Fitting an antibody to a charged face of an HPF/RaiA family protein

A surface rich in lysine, arginine and histidine poses a mixed chemical problem. Its charged and polar groups are comfortable in water, while its rings and hydrocarbon stems offer places to pack. The target here, an HPF/RaiA family ribosome-associated protein from Pseudomonadota, presents such a surface along a helix and a neighbouring strand. The binder is an antibody Fv. All structures and effects on binding described here come from computational prediction, not from experiment.

Target sequence: MLIEVRTAGTTSGEQSFAEVKAEVHAALDQYGDRLRRIDVHLSDAAGRKSGHDDKSCMIEARRDGCEPIVVTHLDSTMEKAIHGAIHDLKRSVQSALGKEAARDQRRDHH

Starting Fv: VH: QVQLQESGPGLVKPSETLSLTCTVSGFSLSDYEDHWVRQAPGKGLEWLGVIDSDGYTYYNTPFTSRLTISVDTSKNQFSLKLSSVTAADTAVYYCARTDLDGDSHWGQGTLVTVSS VL: EIVLTQSPDFQSVTPKEKVTITCRASQSVQEFLHWYQQKPDQSPKLLIKHADELLSGIPSRFSGSGSGTDFTLTINSLEAEDAATYYCQQSKNSPFTFGQGTKLEIK

Predicted structure:
């Protein structure tokens, strides 16, 4: 599983790319051979009014023969944006794998 | 089978803190998230917040200054504290657990009345 | 925050008729849209997860469809026990908002 981290526009330097890769790897390790590539895009969504959810983390997860799974989470700190996006991704991956398993089981019973 | 049950006082005075506990029994096979949801009399469902299995909390915007969700893993419990309550906080409060597969389990709900 | 708008707010329905309830999201929630049924004095009950996955034990007359922003719950051949309030909820992004609800009554 290859993990790449990128920034777009102005971002804080609160976390290193190595720390982000480690958090993503630890969270998604259970899906190891099911995911080929994870692209993490960090950005500052400056210009939002009050609430200041101006940190954005978008994660794109790629699997062979499947459309990419894409999630985006906004929060007040980059740490929470990253953590929230990782949790969103885990739900999305689990949903996709669950639908695939159900489809395969029905075919096997026919 | 996972089962959830809310407990706590049914009557709370204005300006005080509403405190509820959800006791979880049974066993979850996958990662999960624990939620609080409320419903004012005759109204719809209102999502309040969540605590995940890593202890991160996320709150609905109107509640960020008043709401605390916490977990006690040794007791299989998670809790709600809502400070500075008013009559508008009178509702049935539900606890719920969702798993990564998208299944959910709900408590039976407990009515909390904020009496002026 | 993602706003979910259901239609209709209320519907009075004759048994055996087909019922359609819609949920529109203010931005894409992909497939992370769920349908709940709530009867008077009861907890919400999950009927359909991920837009179209019927939960075990839910009658096959219930079905869901849609993705992105437009979703539909369908009840084929309504039964008297289906009189309830129905809610959509999204789990794409926190806060995990509910729609305002659709109350179904039996004529």
């Amino acid at each position: 599983m290859l993990i790449e981290v990128r920034t777009a526009g102005t971002t804080s330097g609160e976390q290193s790319f190595a720390e982000v890769k480690a958090e993503v790897h630890a969270a998604l390790d259970q899906y190891g051979d099911r995911l080929r590539r994870i692209d993490v895009h960090l950005s500052d969504a400056a210009g939002r009014k009050s609430g200041h959810d101006d940190k954005s983390c978008m994660i794109e997860a790629r699997r062979d023969g499947c459309e990419p799974i894409v999630v985006t989470h906004l929060d007040s700190t980059m740490e929470k944006a990253i953590h929230g996006a990782i949790h969103d991704l885990k739900r999305s991956v689990q949903s996709a794998l669950g639908k695939e398993a159900a489809r395969d089981q029905r075919r096997d019973h026919h | 089978q996972v089962q959830l049950q809310e407990s706590g006082p049914g009557l709370v005075k204005p300006s005080e803190t509403l405190s509820l506990t959800c006791t979880v029994s049974g066993f979850s096979l996958s990662d999960y998230e624990d939620h609080w949801v409320r419903q004012a009399p005759g109204k719809g469902l209102e999502w309040l917040g969540v605590i995940d299995s890593d202890g991160y909390t996320y709150y609905n915007t109107p509640f960020t200054s008043r709401l605390t969700i916490s977990v006690d893993t040794s007791k299989n419990q998670f809790s709600l504290k809502l400070s500075s309550v008013t009559a508008a906080d009178t509702a049935v409060y539900y606890c719920a657990r969702t798993d990564l597969d998208g299944d959910s389990h709900w408590g039976q709900g407990t009515l909390v009345t904020v009496s002026s | 925050e993602i706003v979910l708008t259901q239609s209709p707010d209320f519907q009075s329905v004759t048994p055996k008729e087909k019922v359609t309830i819609t949920c529109r999201a203010s931005q894409s929630v992909q497939e992370f849209l769920h349908w709940y049924q709530q009867k008077p004095d009861q907890s919400p009950k999950l009927l359909i997860k991920h837009a179209d996955e019927l939960l075990s034990g839910i009658p096959s007359r219930f079905s869901g469809s849609g993705s992105g922003t437009d979703f539909t719950l369908t009840i084929n051949s309504l039964e008297a026990e289906d009189a309830a309030t129905y809610y959509c909820q999204q789990s794409k992004n926190s806060p995990f908002t509910f729609g305002q609800g659709t109350k179904l009554e039996i004529k």

The prefixes H: and L: mark the antibody's heavy and light chains, and residues without a prefix belong to the target. Numbering is sequential along each chain. Each step modifies the current lead, the best design so far.

The first step is H:p.Asp54Arg, in CDR-H2, where the aspartate lies against His83. One would expect this variant to bind far more weakly than the starting design. It has no reliable predicted placement, so its contacts are unknown. A long, positive side chain plausibly fits poorly beside an already basic helix. The aspartate stays.

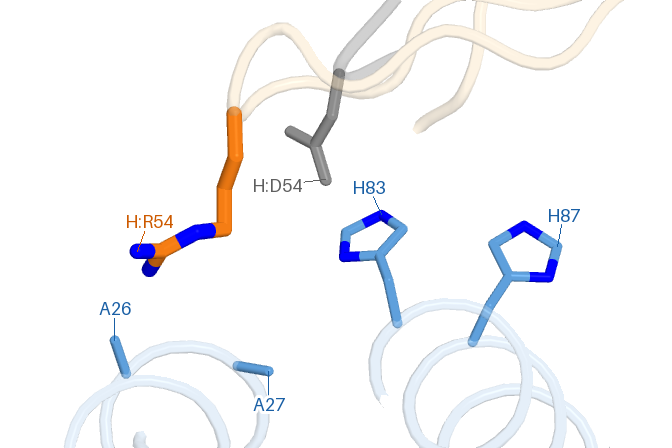
H:p.Asp54Arg near His83 and His87, with the old side chain in gray, the new one in orange and target residues in blue. Each close-up shows one of several predicted models, with close polar atoms joined by dashes; only those that persist from model to model count as bonds in the text.

In the same loop, H:p.Tyr56Phe removes the hydroxyl from a tyrosine that hydrogen-bonds to Glu79 and rests on His83. The predicted verdict is neutral, and tyrosine is retained. Phenylalanine keeps the His83 contact without the hydrogen bond, while L:Glu31 and L:His50 gain packing against Lys99. The hydroxyl seems to add little, perhaps because water serves Glu79 equally well.

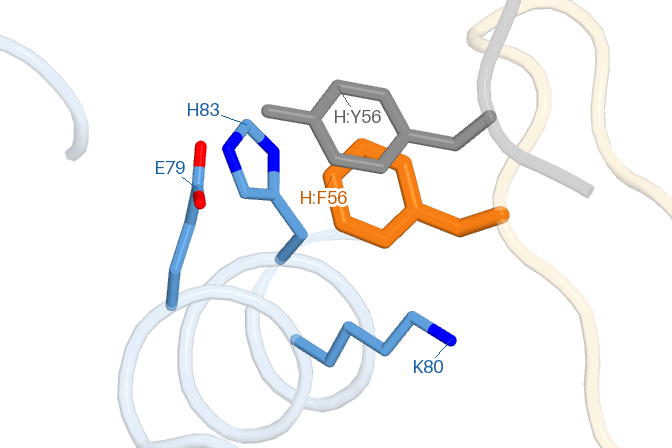
H:p.Tyr56Phe with target residues Glu79, Lys80 and His83.

The next step combines H:p.Tyr58Asn, H:p.Asp99Thr and L:p.Asn93Arg. H:Tyr58 in CDR-H2 covers His73, Lys80, His83 and Gly84, whereas H:Asp99 in CDR-H3 has no persistent target contact. L:Asn93 in CDR-L3 hydrogen-bonds to Asp88 and the Thr72 backbone. With these mutations, the modelled binder appears to hold the target more tightly, and it becomes the current lead. Yet H:Asn58 only grazes His73 and Asp75, L:Arg93 only brushes Thr72, and H:Thr99 finds no steady partner. H:Asp52 also loses its packing on His87, and H:Thr57 its backbone bond to Lys80. The contacts do not explain the gain, and no single mutation can be credited.

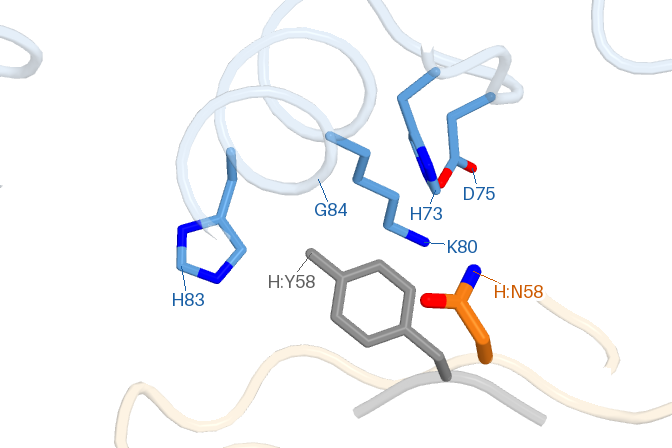
H:p.Tyr58Asn with His73, Asp75, Lys80, His83 and Gly84.

H:p.Asp52Tyr replaces a CDR-H2 aspartate that lies against His83 and hydrogen-bonds to it. By prediction, the variant should bind more tightly than the current lead, and it is carried forward. The tyrosine settles on His87. Around it, H:Asp54 leaves His83 to hydrogen-bond with His87, and H:Glu33 trades its His87 contacts for packing on Arg91. An aromatic ring probably complements the flat imidazole, though the rearranged neighbours may also contribute.

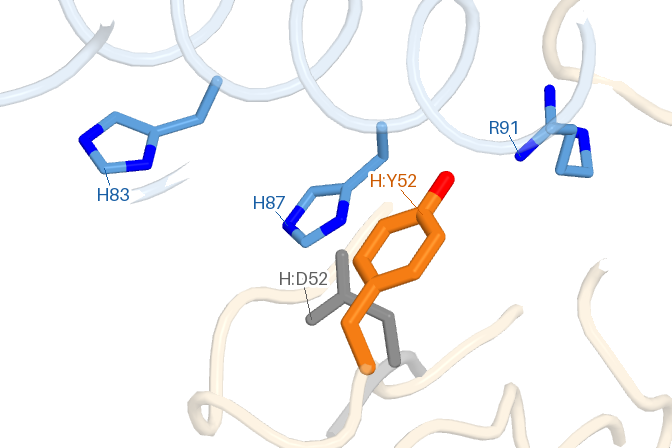
H:p.Asp52Tyr with His83, His87 and Arg91.

L:p.Arg93Gly removes a side chain that only skims Thr72, Asp88 and Arg91. The computed affinity roughly equals that of the current lead, which keeps its arginine. Glycine remains marginally in touch with Asp88 and Arg91. Elsewhere, H:Tyr56 exchanges packing on Lys80 for a hydrogen bond to His83, and other heavy-chain bonds form to Lys80 and Gln94. The arginine looks dispensable, unless these shifts compensate for it.

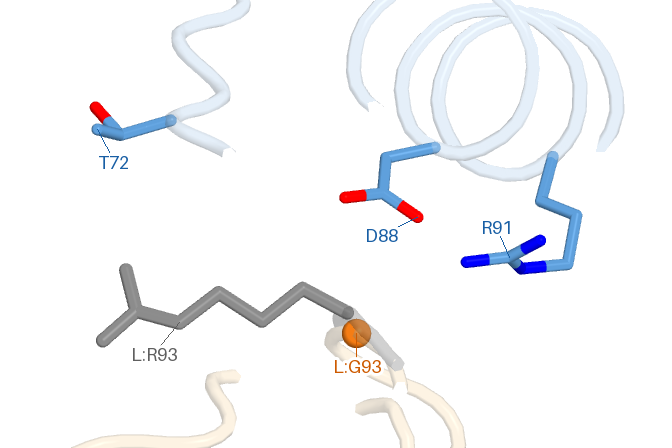
L:p.Arg93Gly with Thr72, Asp88 and Arg91.

Next door, L:p.Ser94Tyr enlarges a serine that scarcely reaches His73 and Asp88. One would expect about equally tight binding, and the mutation is not kept. The new ring packs against His73, and H:Tyr52 and H:Tyr56 gain contacts. However, H:Glu33 and L:Phe96 stop packing on Arg91, and L:Lys92 loses its bond to the Val70 backbone. Gains and losses may cancel.

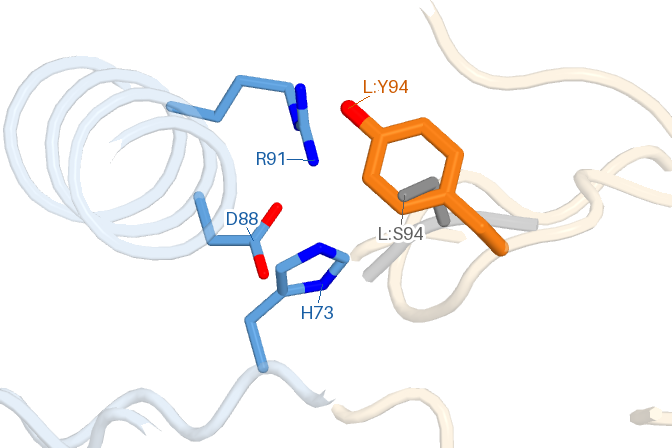
L:p.Ser94Tyr with His73, Asp88 and Arg91.

H:p.Tyr56Val, H:p.Asp101Ser and L:p.Ser94Gln come together. In the current lead, H:Tyr56 lies across Lys80 and His83 and bonds to the Lys80 backbone. H:Asp101 in CDR-H3 grazes Gln94, as L:Ser94 does His73 and Asp88. The predicted verdict is a large loss, and the set is dropped. No dependable bound arrangement emerges. Short, branched valine may fail to reach the helix, but its effect cannot be separated from the others.

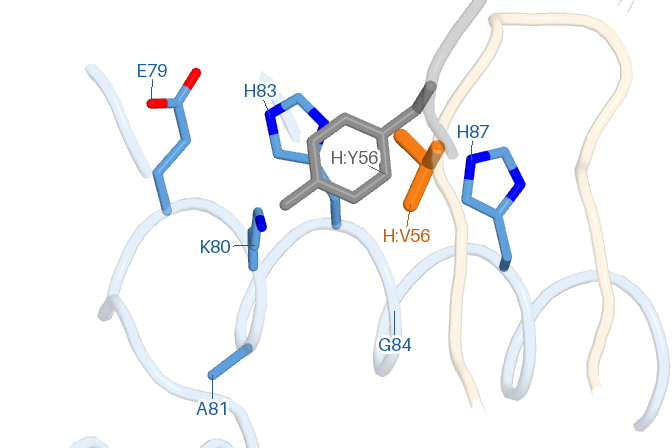
H:p.Tyr56Val with Glu79, Lys80, His83 and His87.

L:p.Glu53Ile, in CDR-L2, replaces a glutamate that forms a salt bridge with Lys99. The modelled binder appears to hold on about as tightly, so the current lead stands. Isoleucine hardly meets Lys99, while L:Arg93 gains a bond to the Thr72 backbone. This salt bridge seems expendable, possibly because nearby L:Asp52 offers the lysine another carboxylate.

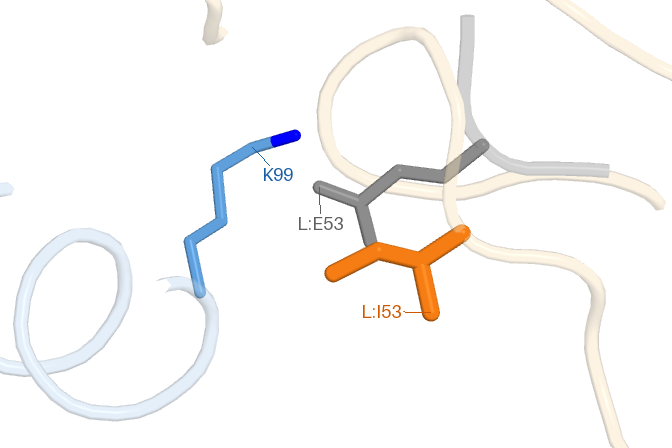
L:p.Glu53Ile with target residue Lys99.

H:p.Tyr52Glu exchanges the ring resting on His87 for a carboxylate. By prediction, this variant should bind far less tightly, and tyrosine stays. Glutamate hydrogen-bonds to His83 and His87 and still packs against the latter, but H:Asp54 loses its His87 bond and H:Glu33 its packing on Arg91. The new bonds may not repay the cost of stripping water from a charge and unsettling its neighbours.

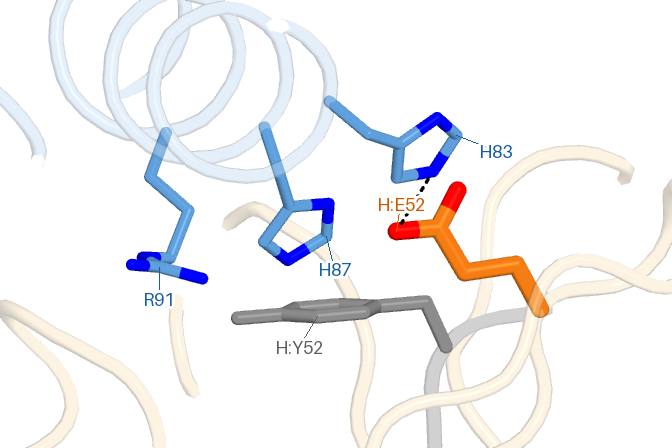
H:p.Tyr52Glu with His83, His87 and Arg91.

H:p.Tyr52Lys puts a positive charge in place of the same ring on His87. The computed affinity trails far behind that of the current lead, and the mutation is discarded. The variant cannot be placed on the target with confidence. Repulsion from Arg91 is possible, but since tyrosine outperforms both acids as well, the simpler inference is that this site prefers a neutral ring.

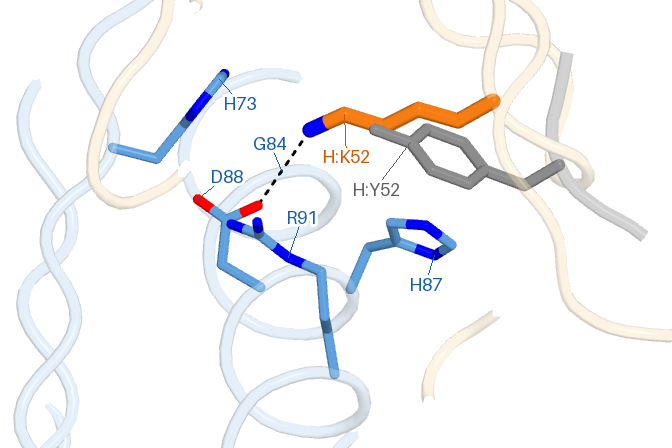
H:p.Tyr52Lys with His73, His87, Asp88 and Arg91.

In CDR-H1, H:p.Asp31Arg reverses the charge of a residue salt-bridged to Lys90. In the prediction, the variant engages the target far less strongly and is set aside. Its binding geometry is uncertain. The likely cause is that an attraction to Lys90 becomes a repulsion.

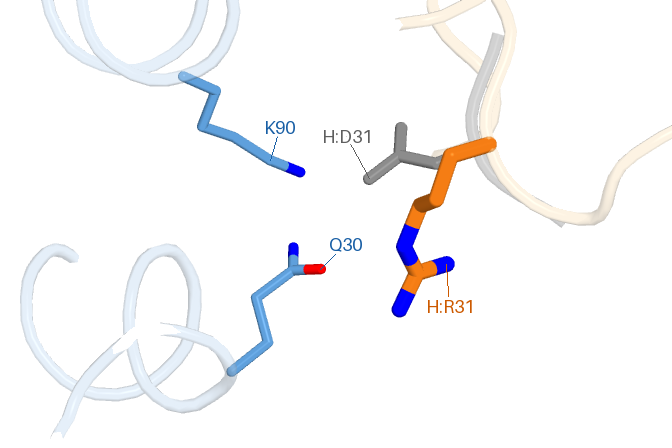
H:p.Asp31Arg, laid onto the earlier design's pose, with Gln30 and Lys90.

H:p.Leu100Phe enlarges a CDR-H3 leucine that sits against Gln94. One would expect weaker binding, so leucine remains. Phenylalanine touches more of the target, spanning Lys90, Arg91 and Gln94, so the contacts alone do not explain the loss. A rigid ring may simply fit less comfortably among these long polar side chains.

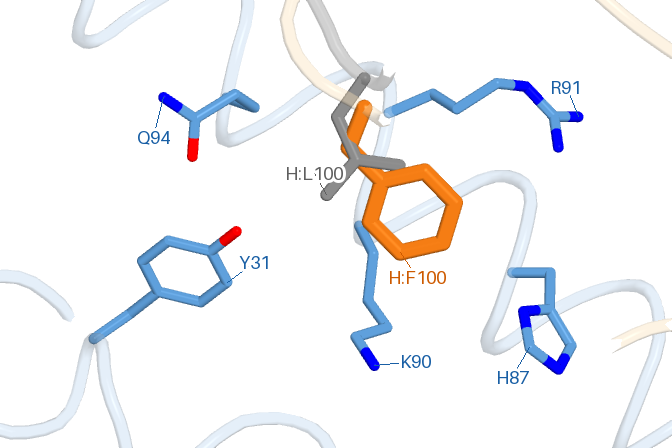
H:p.Leu100Phe with Lys90, Arg91 and Gln94.

Another step joins H:p.Tyr52Val, H:p.Asp54Glu and L:p.Ser94Asp. Beforehand, H:Tyr52 rests on His87, H:Asp54 hydrogen-bonds to it, and L:Ser94 lightly touches His73 and Asp88. The computed verdict is a large loss, and none is kept. No trustworthy pose is available. Disturbing both partners of His87 could be responsible, as could placing an acid near Asp88.

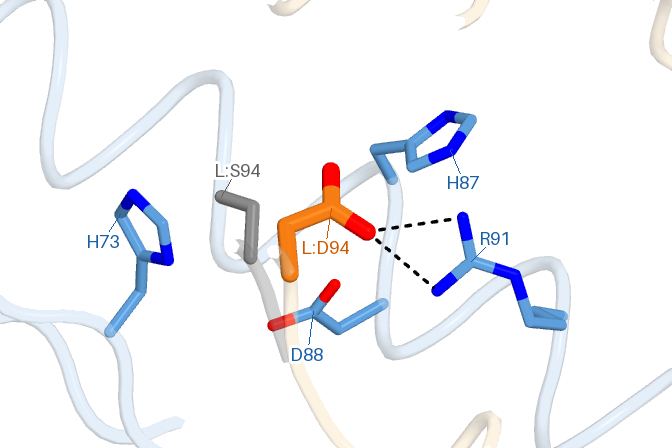
L:p.Ser94Asp with His73, His87, Asp88 and Arg91.

L:p.Glu31Trp alters a CDR-L1 glutamate in glancing contact with Ser95 and Lys99. With it, the modelled binder appears to bind about as tightly, and glutamate is retained. Tryptophan hydrogen-bonds to Ser95 and covers Ala96 and Lys99, while H:Leu100 gains packing on Arg91. The added contacts bring no evident benefit, perhaps because the indole lies at the rim of the site.

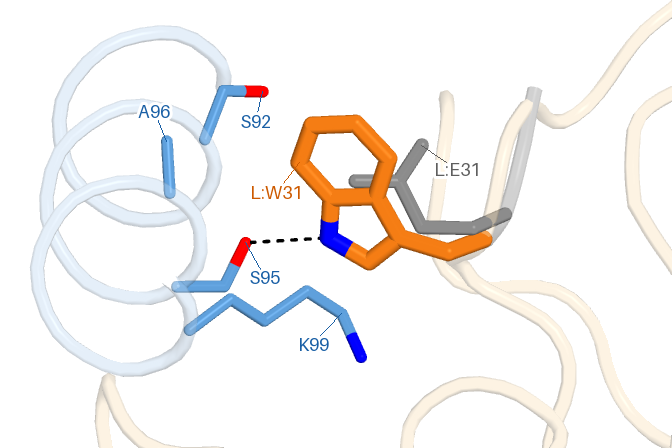
L:p.Glu31Trp with Ser92, Ser95, Ala96 and Lys99.

L:p.Phe32Leu trims the adjacent residue, whose ring lies over Ser92 and Ser95. By prediction, this variant should bind more tightly, and it becomes the current lead. Leucine keeps the Ser92 contact. L:His50 now packs against Ser95 and makes a backbone hydrogen bond with Lys99, and H:Leu100 reaches Arg91. The smaller side chain plausibly lets the surrounding loops seat better on the helix.

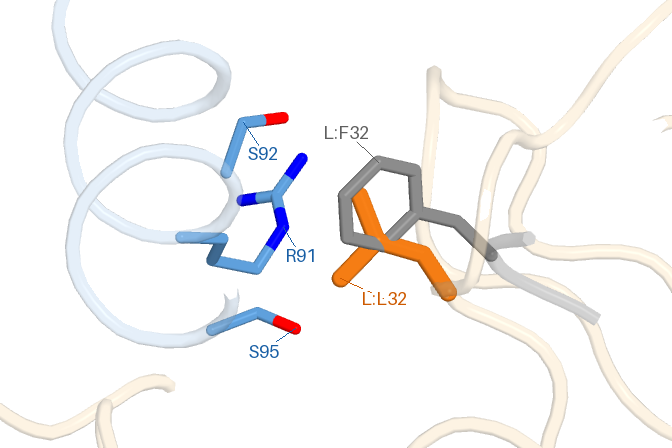
L:p.Phe32Leu with Arg91, Ser92 and Ser95.

H:p.Tyr56Leu is then combined with L:p.Glu31Asp and L:p.Glu53Asp. H:Tyr56 at this point bonds to Glu79 and lies along Glu79, Lys80 and His83. L:Glu31 bonds to Ser95 and packs against it and Lys99, while L:Glu53 forms a salt bridge with Lys99. The predicted affinity about matches that of the current lead, which is unchanged. H:Leu56 still meets Lys80 and His83, L:Asp31 keeps only the Lys99 packing, and L:Asp53 scarcely reaches that lysine. The surviving packing seems to matter more than the lost polar bonds.

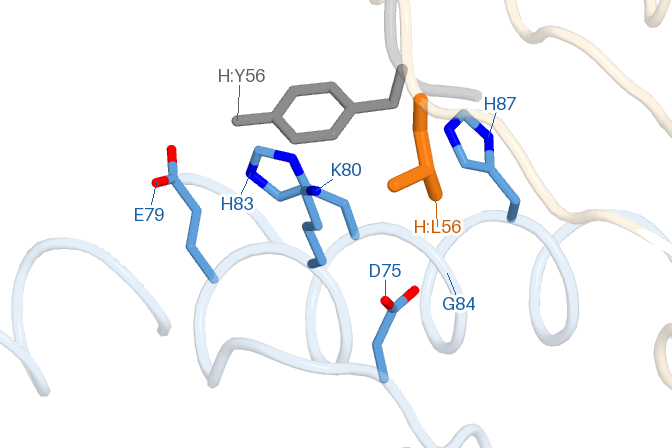
H:p.Tyr56Leu with Glu79, Lys80 and His83.

L:p.Gln30Tyr, L:p.Glu31Gln and L:p.His50Leu change CDR-L1 and CDR-L2 together. L:Gln30 grazes Ser92, L:Glu31 holds Ser95 and Lys99 as before, and L:His50 has its Ser95 packing and backbone bond with Lys99. In the prediction, the variant engages the target about as strongly and is not adopted. L:Tyr30 reaches Ile69 and bonds to the Val70 backbone, which L:Lys92 releases. L:Gln31 and L:Leu50 keep their Lys99 contacts but leave Ser95. Contact seems to be redistributed without net benefit.

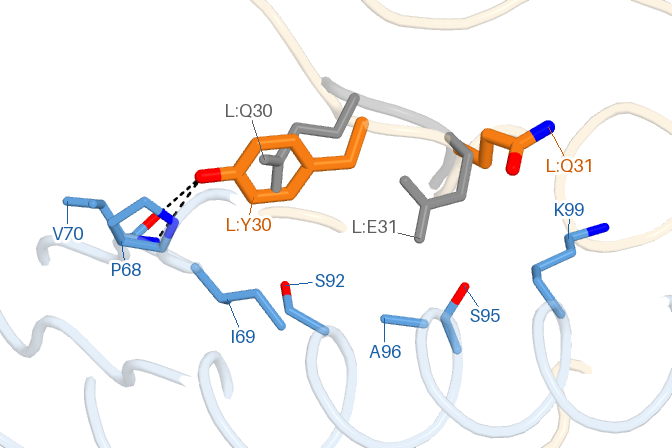
L:p.Gln30Tyr and L:p.Glu31Gln with Ile69, Val70, Ser92, Ser95 and Lys99.

The best design overall is therefore the one that emerges from L:p.Phe32Leu, also carrying H:p.Asp52Tyr, H:p.Tyr58Asn, H:p.Asp99Thr and L:p.Asn93Arg. It is predicted to bind far better than the starting Fv, and its interface is modelled with confidence.

Final Fv: VH: QVQLQESGPGLVKPSETLSLTCTVSGFSLSDYEDHWVRQAPGKGLEWLGVIYSDGYTNYNTPFTSRLTISVDTSKNQFSLKLSSVTAADTAVYYCARTTLDGDSHWGQGTLVTVSS VL: EIVLTQSPDFQSVTPKEKVTITCRASQSVQELLHWYQQKPDQSPKLLIKHADELLSGIPSRFSGSGSGTDFTLTINSLEAEDAATYYCQQSKRSPFTFGQGTKLEIK

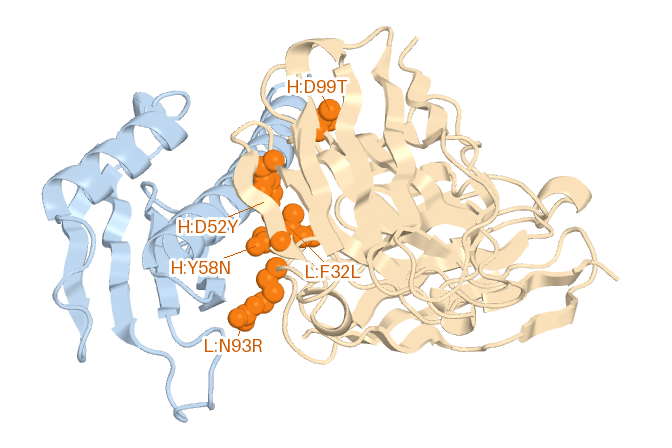
The final complex, with the target in pale blue, the binder in pale orange and side chains that differ from the start as orange spheres.

For this target, the predictions favor acids facing the basic residues of the helix: H:Asp31 at Lys90, H:Glu33 at Arg91, and L:Asp52 with the more dispensable L:Glu53 at Lys99. At His87 they favor a neutral aromatic residue, H:Tyr52, beside a hydrogen-bonding H:Asp54. Leucine is preferred to phenylalanine both at L:32, over Ser92, and at H:100, against Lys90 and Arg91, the latter also flanked by L:Phe96. H:56 appears to need enough hydrophobic reach to meet His83, which tyrosine, phenylalanine and, in combination, leucine provide. H:Asn58 and L:Lys92 add hydrogen bonds to the strand, though their separate value is untested.

The predictions disfavor arginine at H:31 or H:54 and a charge of either sign at H:52, and they show no reward for larger rings at L:31 or L:94. On this surface, they favor matched charges and well-sized side chains over the mere addition of contacts.